Student: The target is an AraC-type arabinose-binding/dimerisation domain-containing protein from Enterococcus.

Target sequence: MPSYCQIISSALPLSLESIGNDWIQKTIERPNGYPLYHWVQTTSGEGEILIEGQTITLSEGQGILIPPHMPHSYKSIDSWHTCFATFNGTIQERIPKILGTDQWVLGENTTKFSYTQWIEETLEKYESHQINSLTTSKDVYSFLQQLSFGNVRTPMKIA

Starting minibinder: MLLKVENKTFEHKGKIFYVRLELFQNGDFYYVKVYHDPDFSEEEFHELVKVVQKKYIKEILSN

The two are predicted to dock like this:
């Protein structure tokens, strides 16, 4: 399954830098975090995220949005496959206001909204050459809006 | 519009990966489609993204 990246960041409010599906997810150490917001979601198998002294398990359909520069590591537990997206844009410092938090955000597919389907539909726009900066800026905003609907004020109170 | 196709090797942590890069343009939007081996992971992809962006930004801006 091919993945895509944007070459030049748009001067639009939000931008999709990269997107991919069907990845064999390996252990990654990021003691200085990643420079952009990034979403990682389990498509099959299972993985763990170590972040701010906590271990968060991601089973199929579960994902995490991690803010820029927040230290974390990934650990594959059982044949871990993922999809992902990375975001930037001119209003990236305003993303916490959209989400209602400046911390990581957990999300999972529901019958009303599927983050996996959002990724698949966006990849289809790339494949059919219908992708552009305006549509991408809108679609990223919609993604973040969906996460804000499911967000609780204290992400540590998942159970 | 397809602008360029490159078949390259990419080395990360002593392992060699074969990738195909297809550079597209749609108006002011430039993007790369990346084909890779199945064992190419998110880590390798994000390192490749840095290389691809630096390389193609130079080519795009020189036109």
């Amino acid at each position: 399954m091919p993945s895509y990246c944007q070459i030049i960041s748009s001067a639009l409010p939000l931008s999709l830098e990269s997107i991919g599906n069907d990845w064999i997810q390996k252990t990654i150490e990021r003691p200085n975090g990643y420079p952009l917001y990034h979403w990682v979601q389990t498509t099959s198998g299972e993985g763990e995220i170590l972040i701010e002294g906590q271990t968060i398990t991601l089973s199929e359909g579960q994902g995490i949005l991690i803010p820029p520069h927040m230290p974390h590591s990934y650990k594959s537990i059982d044949s871990w496959h993922t999809c992902f997206a990375t975001f930037n844009g001119t209003i990236q410092e305003r993303i916490p206001k959209i989400l209602g938090t400046d911390q990581w955000v957990l999300g999972e597919n529901t019958t009303k909204f599927s983050y996996t389907q959002w990724i698949e539909e966006t990849l289809e726009k790339y494949e059919s050459h219908q992708i552009n900066s305006l549509t991408t800026s809108k679609d990223v905003y919609s993604f973040l809006q969906q996460l804000s609907f499911g967000n609780v004020r204290t992400p540590m109170k998942i159970a | 519009m397809l602008l360029k196709v490159e078949n390259k090797t990419f080395e990360h942590k002593g392992k060699i990966f074969y990738v195909r890069l297809e550079l597209f343009q749609n108006g002011d939007f430039y993007y790369v489609k990346v084909y890779h081996d199945p064992d190419f992971s998110e880590e390798e992809f994000h390192e490749l993204v840095k290389v691809v962006q630096k390389k193609y930004i130079k080519e795009i801006l020189s036109n």

Tutor: Every structure and binding outcome here is predicted rather than measured.

Student: Binder Tyr30 pairs its backbone with target Ile7, while Lys33 lies against target Pro2 and Tyr4 and forms a salt bridge with Glu127. Does mutating tyrosine 30 to serine and lysine 33 to phenylalanine make the binder less effective?

Tutor: Yes, far less effective by prediction, so the starting design remains our template. No reliable complex emerges. Losing a ring beside Ile7 or a charged partner for Glu127 could each contribute.

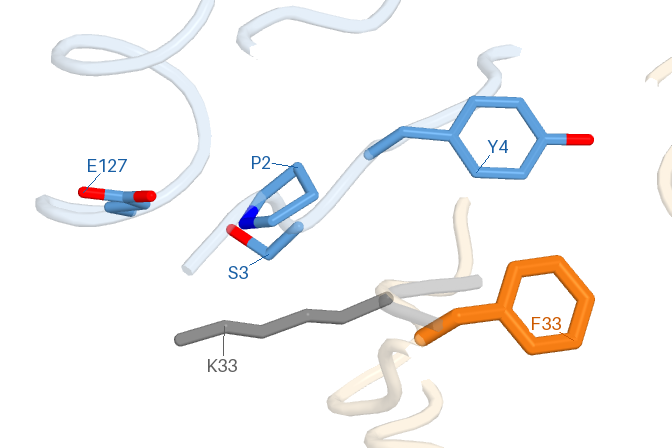
Lysine 33 to phenylalanine near target Pro2, Tyr4 and Glu127, with the old side chain gray, the new orange and target residues blue. Only one of the repeated predictions is pictured each time, with dashes for its possible hydrogen bonds; a bond that most other predictions lack is treated as absent in the text.

Student: Binder Phe29 nestles among target Gln6, Tyr126, Ile131, Asn132 and Ser133, and helical Gln53 hydrogen-bonds to the target's Gln6 backbone. Do phenylalanine 29 to arginine and glutamine 53 to leucine tighten binding?

Tutor: No, predicted binding is far weaker, with no dependable placement. Arginine probably suits that partly hydrophobic pocket poorly, and leucine's side chain cannot hydrogen-bond.

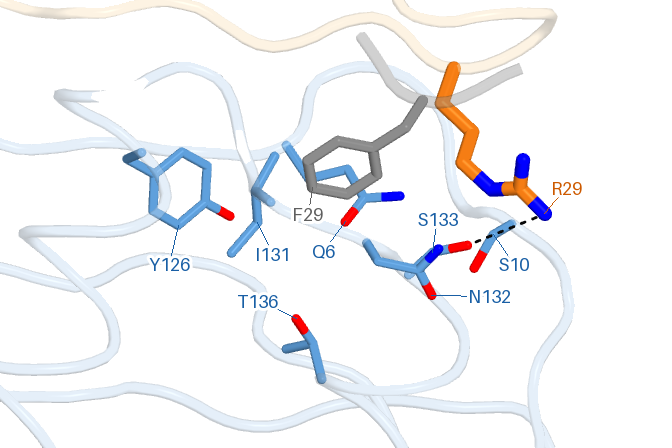
Phenylalanine 29 to arginine near target Gln6, Tyr126 and Ile131.

Student: Binder Phe24 touches target His129, and loop residue Phe40 touches target Trp23. With phenylalanine 24 to histidine and phenylalanine 40 to tyrosine, does the mutant bind less well?

Tutor: No, about as well in the prediction, and the template stays. His24 only grazes His129, while Tyr40 keeps the Trp23 contact and adds a backbone hydrogen bond there. These changes may offset each other.

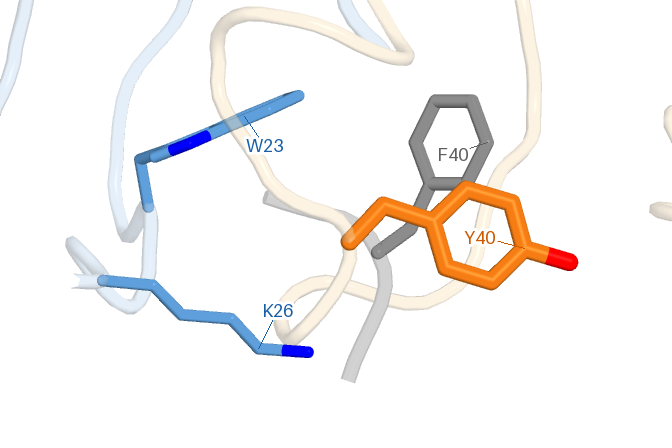
Phenylalanine 40 to tyrosine beside target Trp23 and Lys26.

Student: Binder Leu23 brushes target Ile7, and helical Phe45 contacts target Ser3, Ser18, Trp23 and Phe84. Do leucine 23 to phenylalanine and phenylalanine 45 to histidine reduce effectiveness?

Tutor: No, the mutant is predicted to be about equally effective, so neither is kept. Phe23 rests on Ile7. His45 hydrogen-bonds to both serines and still meets Trp23 and Phe84, suggesting a polar ring can serve here.

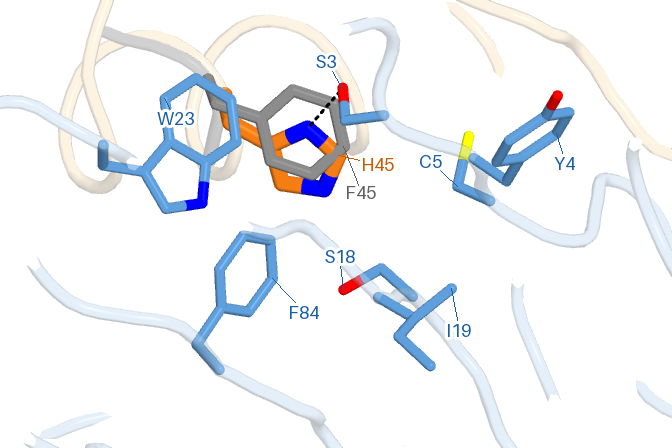
Phenylalanine 45 to histidine among target Ser3, Ser18, Trp23 and Phe84.

Student: Binder Lys33 pairs with target Glu127, and Asp39 makes a backbone hydrogen bond to target Lys26. Do lysine 33 to glutamate and aspartate 39 to glycine give tighter binding?

Tutor: Yes, predicted binding is tighter, and this becomes the template. Glu33 stays against Pro2 and Tyr4 and hydrogen-bonds to Tyr4, while Gly39 has no consistent contact. The Glu127 salt bridge appears dispensable.

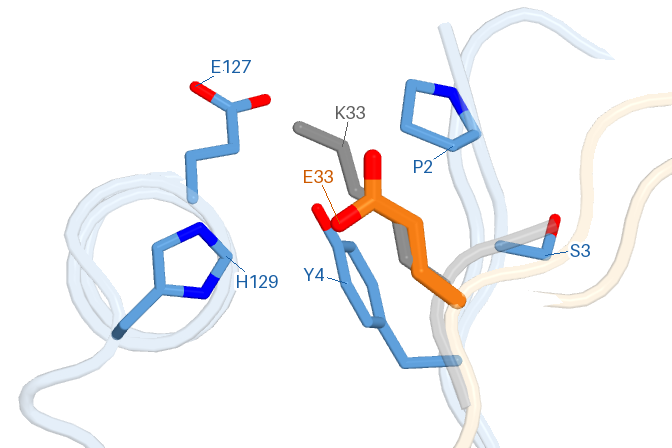
Lysine 33 to glutamate near target Pro2, Tyr4 and Glu127.

Student: Binder Phe24 meets target His129, while Val32 and Val34 pair their backbones with target Cys5 and Ser3. Does a mutant with phenylalanine 24 to tryptophan, valine 32 to alanine and valine 34 to isoleucine bind less well?

Tutor: No, it is predicted to bind better, and all three carry forward. Those contacts persist, and binder Ile57 gains target Ile8. A smaller residue 32 might let the strands settle together, but the contacts single out no mutation.

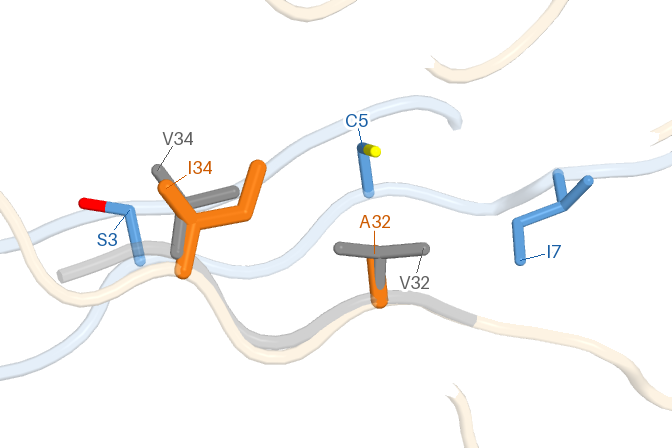
Valine 32 to alanine and valine 34 to isoleucine beside target Ser3, Cys5 and Ile7.

Student: Binder Gln53 now hydrogen-bonds to target Glu17 as well as Gln6, and Ile60 covers target Ile7 and Ile8. Do glutamine 53 to leucine and isoleucine 60 to methionine make it less effective?

Tutor: Yes, far less in the prediction, so both are dropped. Leu53 trades both hydrogen bonds for contact with target Cys5, and Met60 retains only Ile8. Both Leu53 mutants fare badly, suggesting those polar contacts matter.

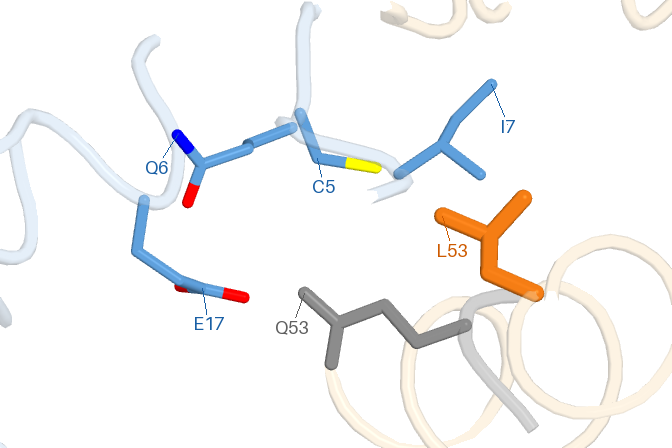
Glutamine 53 to leucine near target Cys5, Gln6, Ile7 and Glu17.

Student: On the binder's helix, Tyr56 touches target Ile7, and Ile57 touches Ile7 and Ile8. Do tyrosine 56 to phenylalanine and isoleucine 57 to leucine strengthen binding?

Tutor: Yes, modelled binding is tighter, giving a new template. Phe56 keeps Ile7, and Leu57 keeps only Ile8. Leucine generally favors helices more than isoleucine does, which may help, though these contacts don't explain the gain.

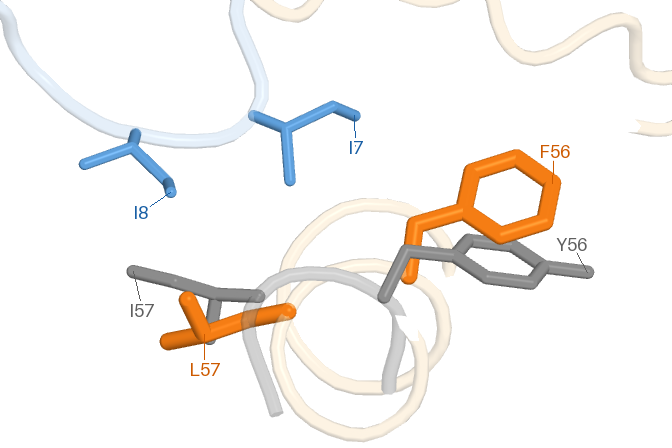
Tyrosine 56 to phenylalanine and isoleucine 57 to leucine beside target Ile7 and Ile8.

Student: Binder Ala32 pairs with target Cys5 through its backbone, and Leu57 sits on target Ile8. With alanine 32 to tyrosine and leucine 57 to tryptophan, does it bind less well?

Tutor: Yes, predictions say far less well, and the template stands. Tyr32 adds contact with Cys5 and Ile7, while Trp57 shifts to target Ile7 and Ser9. Despite the extra contact, two large rings may crowd this region.

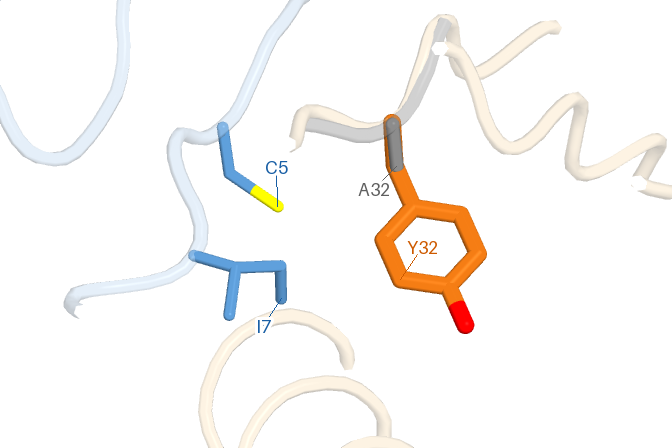
Alanine 32 to tyrosine beside target Cys5 and Ile7.

Student: In the binder's loop, Pro38 skims target Ile24 and Phe40 leans on target Trp23. Do proline 38 to lysine and phenylalanine 40 to methionine lessen effectiveness?

Tutor: No, the mutant is predicted to be more effective and becomes the template. Lys38 lies along Ile24 and forms a salt bridge with target Asp22, while Met40 hardly reaches Trp23. Binder Glu42 also pairs with target Arg30. The new charge pairs plausibly outweigh the lost ring.

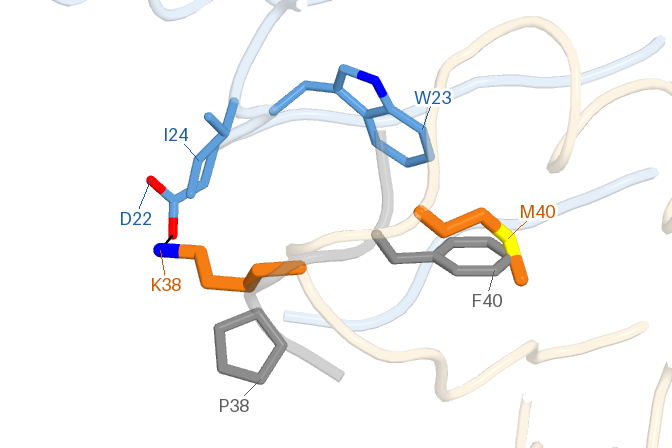
Proline 38 to lysine and phenylalanine 40 to methionine near target Asp22, Trp23 and Ile24.

Student: Besides Arg30, binder Glu42 touches target Trp23 and Ile28, and Ile60 still spans target Ile7 and Ile8. Do glutamate 42 to tryptophan and isoleucine 60 to tryptophan tighten binding?

Tutor: No, computed binding is weaker, so neither stays. Trp42 reaches target Trp23, Gln25, His38, Val40 and Phe84, but the salt bridge goes, as does binder His46's hydrogen bond to target Tyr34. Trp60 loses Ile7. Added bulk apparently fails to compensate.

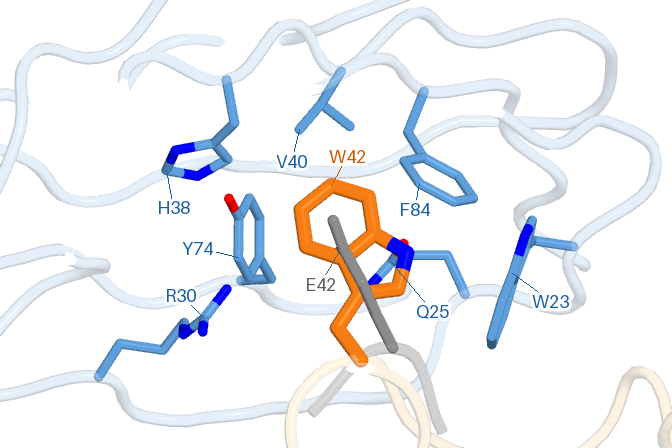
Glutamate 42 to tryptophan among target Trp23, Arg30, His38 and Phe84.

Student: Binder Gly39 now makes a backbone hydrogen bond to target Lys26, and Ile60 touches the target's two isoleucines. Does a mutant with glycine 39 to tyrosine and isoleucine 60 to glutamate bind less well?

Tutor: Yes, less well by prediction, and it is set aside. Tyr39 rests on target Ile24 and Lys26, but the hydrogen bond and Lys38's salt bridge disappear. Glu60 makes no lasting contact, probably because a charge suits isoleucines poorly.

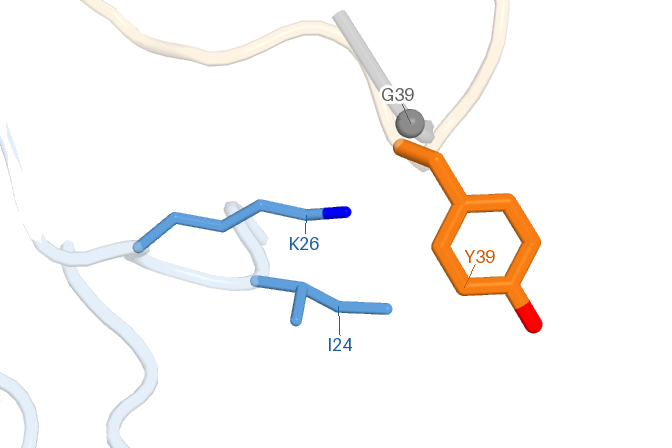
Glycine 39 to tyrosine beside target Ile24 and Lys26.

Student: Binder Phe29 fills the pocket by target Tyr126, Ala32 pairs with target Cys5, and Glu33 touches target Pro2 and Tyr4. Do phenylalanine 29 to isoleucine, alanine 32 to leucine and glutamate 33 to glycine reduce effectiveness?

Tutor: Yes, the predicted loss is large, so the template holds. Ile29 keeps only target Ile131, Leu32 presses on target Cys5 and Ile7, and Gly33 scarcely touches anything. An underfilled pocket, crowding and a floppier strand could all contribute.

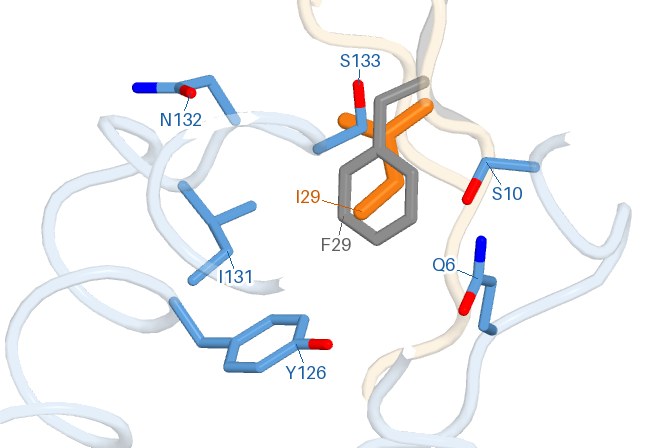
Phenylalanine 29 to isoleucine near target Gln6, Tyr126 and Ile131.

Student: Binder Gly39 bonds to target Lys26, and Phe56 touches target Ile7. Do the reversions glycine 39 to aspartate and phenylalanine 56 to tyrosine give tighter binding?

Tutor: No, predicted binding is essentially unchanged, and so is the template. Both contacts survive. This hints that the earlier gains owed more to Glu33 and Leu57, though neither appears as a lone mutation.

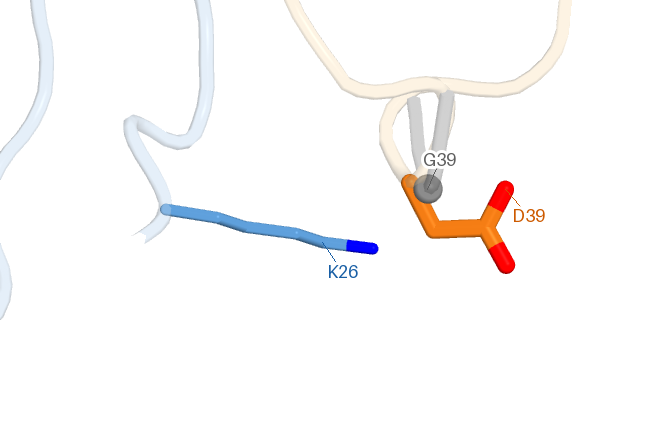
Glycine 39 to aspartate beside target Lys26.

Student: Binder Ile34 pairs with target Ser3, and Phe45 contacts target Ser3, Trp23 and Phe84. With isoleucine 34 to threonine and phenylalanine 45 to methionine, does it bind less well?

Tutor: Yes, it is expected to bind less well, so both are discarded. Thr34 preserves the backbone pairing, but Met45 retains only Trp23. Since histidine seemed tolerated, a ring may be what position 45 needs.

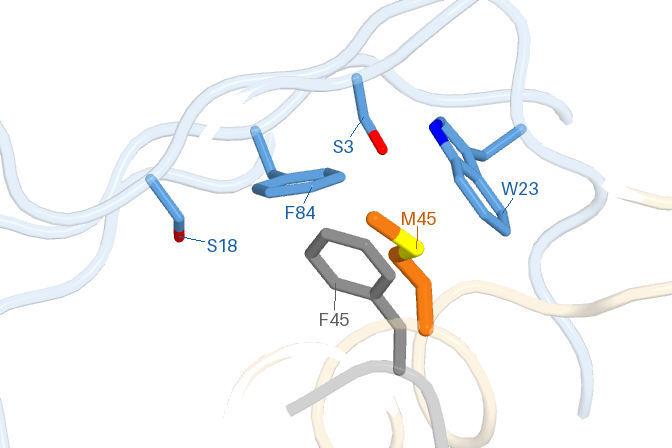
Phenylalanine 45 to methionine near target Ser3, Trp23 and Phe84.

Student: Binder Phe29 sits against target Tyr126 and Ile131, and Ala32 pairs with target Cys5. Do phenylalanine 29 to lysine and alanine 32 to tryptophan make it less effective?

Tutor: Yes, far less by prediction, with no trustworthy complex, and neither is kept. Every mutant replacing Phe29 or enlarging Ala32 fares badly, though always with other mutations present.

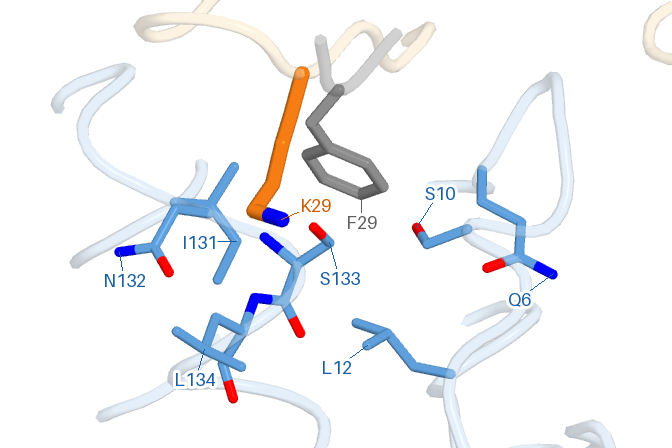
Phenylalanine 29 to lysine, overlaid on the earlier design's pose, near target Gln6, Ile131 and Ser133.

Student: Which design comes out best?

Tutor: The template carrying Trp24, Ala32, Glu33, Ile34, Lys38, Gly39, Met40, Phe56 and Leu57. It is predicted to bind far better than the start, with a confidently modelled interface.

Its sequence: MLLKVENKTFEHKGKIFYVRLELWQNGDFYYAEIYHDKGMSEEEFHELVKVVQKKFLKEILSN

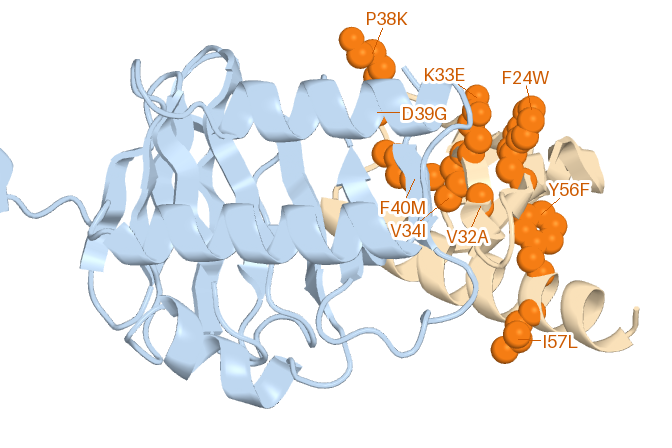
The final complex, with the target pale blue, the binder pale orange and side chains differing from the start as orange spheres.

Student: What does this target want from a binder?

Tutor: The predictions favor a strand whose positions 30, 32 and 34 pair with the backbone of target Ile7, Cys5 and Ser3. Along it, they favor phenylalanine at 29, Tyr31 against target Tyr4 and Tyr126, a small residue at 32, and glutamate at 33.

Elsewhere, they favor Lys38 and Glu42 opposite target Asp22 and Arg30, a ring at 45 against target Trp23 and Phe84, and hydrogen-bonding glutamine at 53. Target Ile7 and Ile8 seem best served by a ring at 56, leucine at 57 and isoleucine at 60.

With the caution that mutations always come in combination, the predictions argue against replacing Phe29, large side chains at 32, leucine at 53, tryptophan at 42, 57 or 60, and a charge at 60.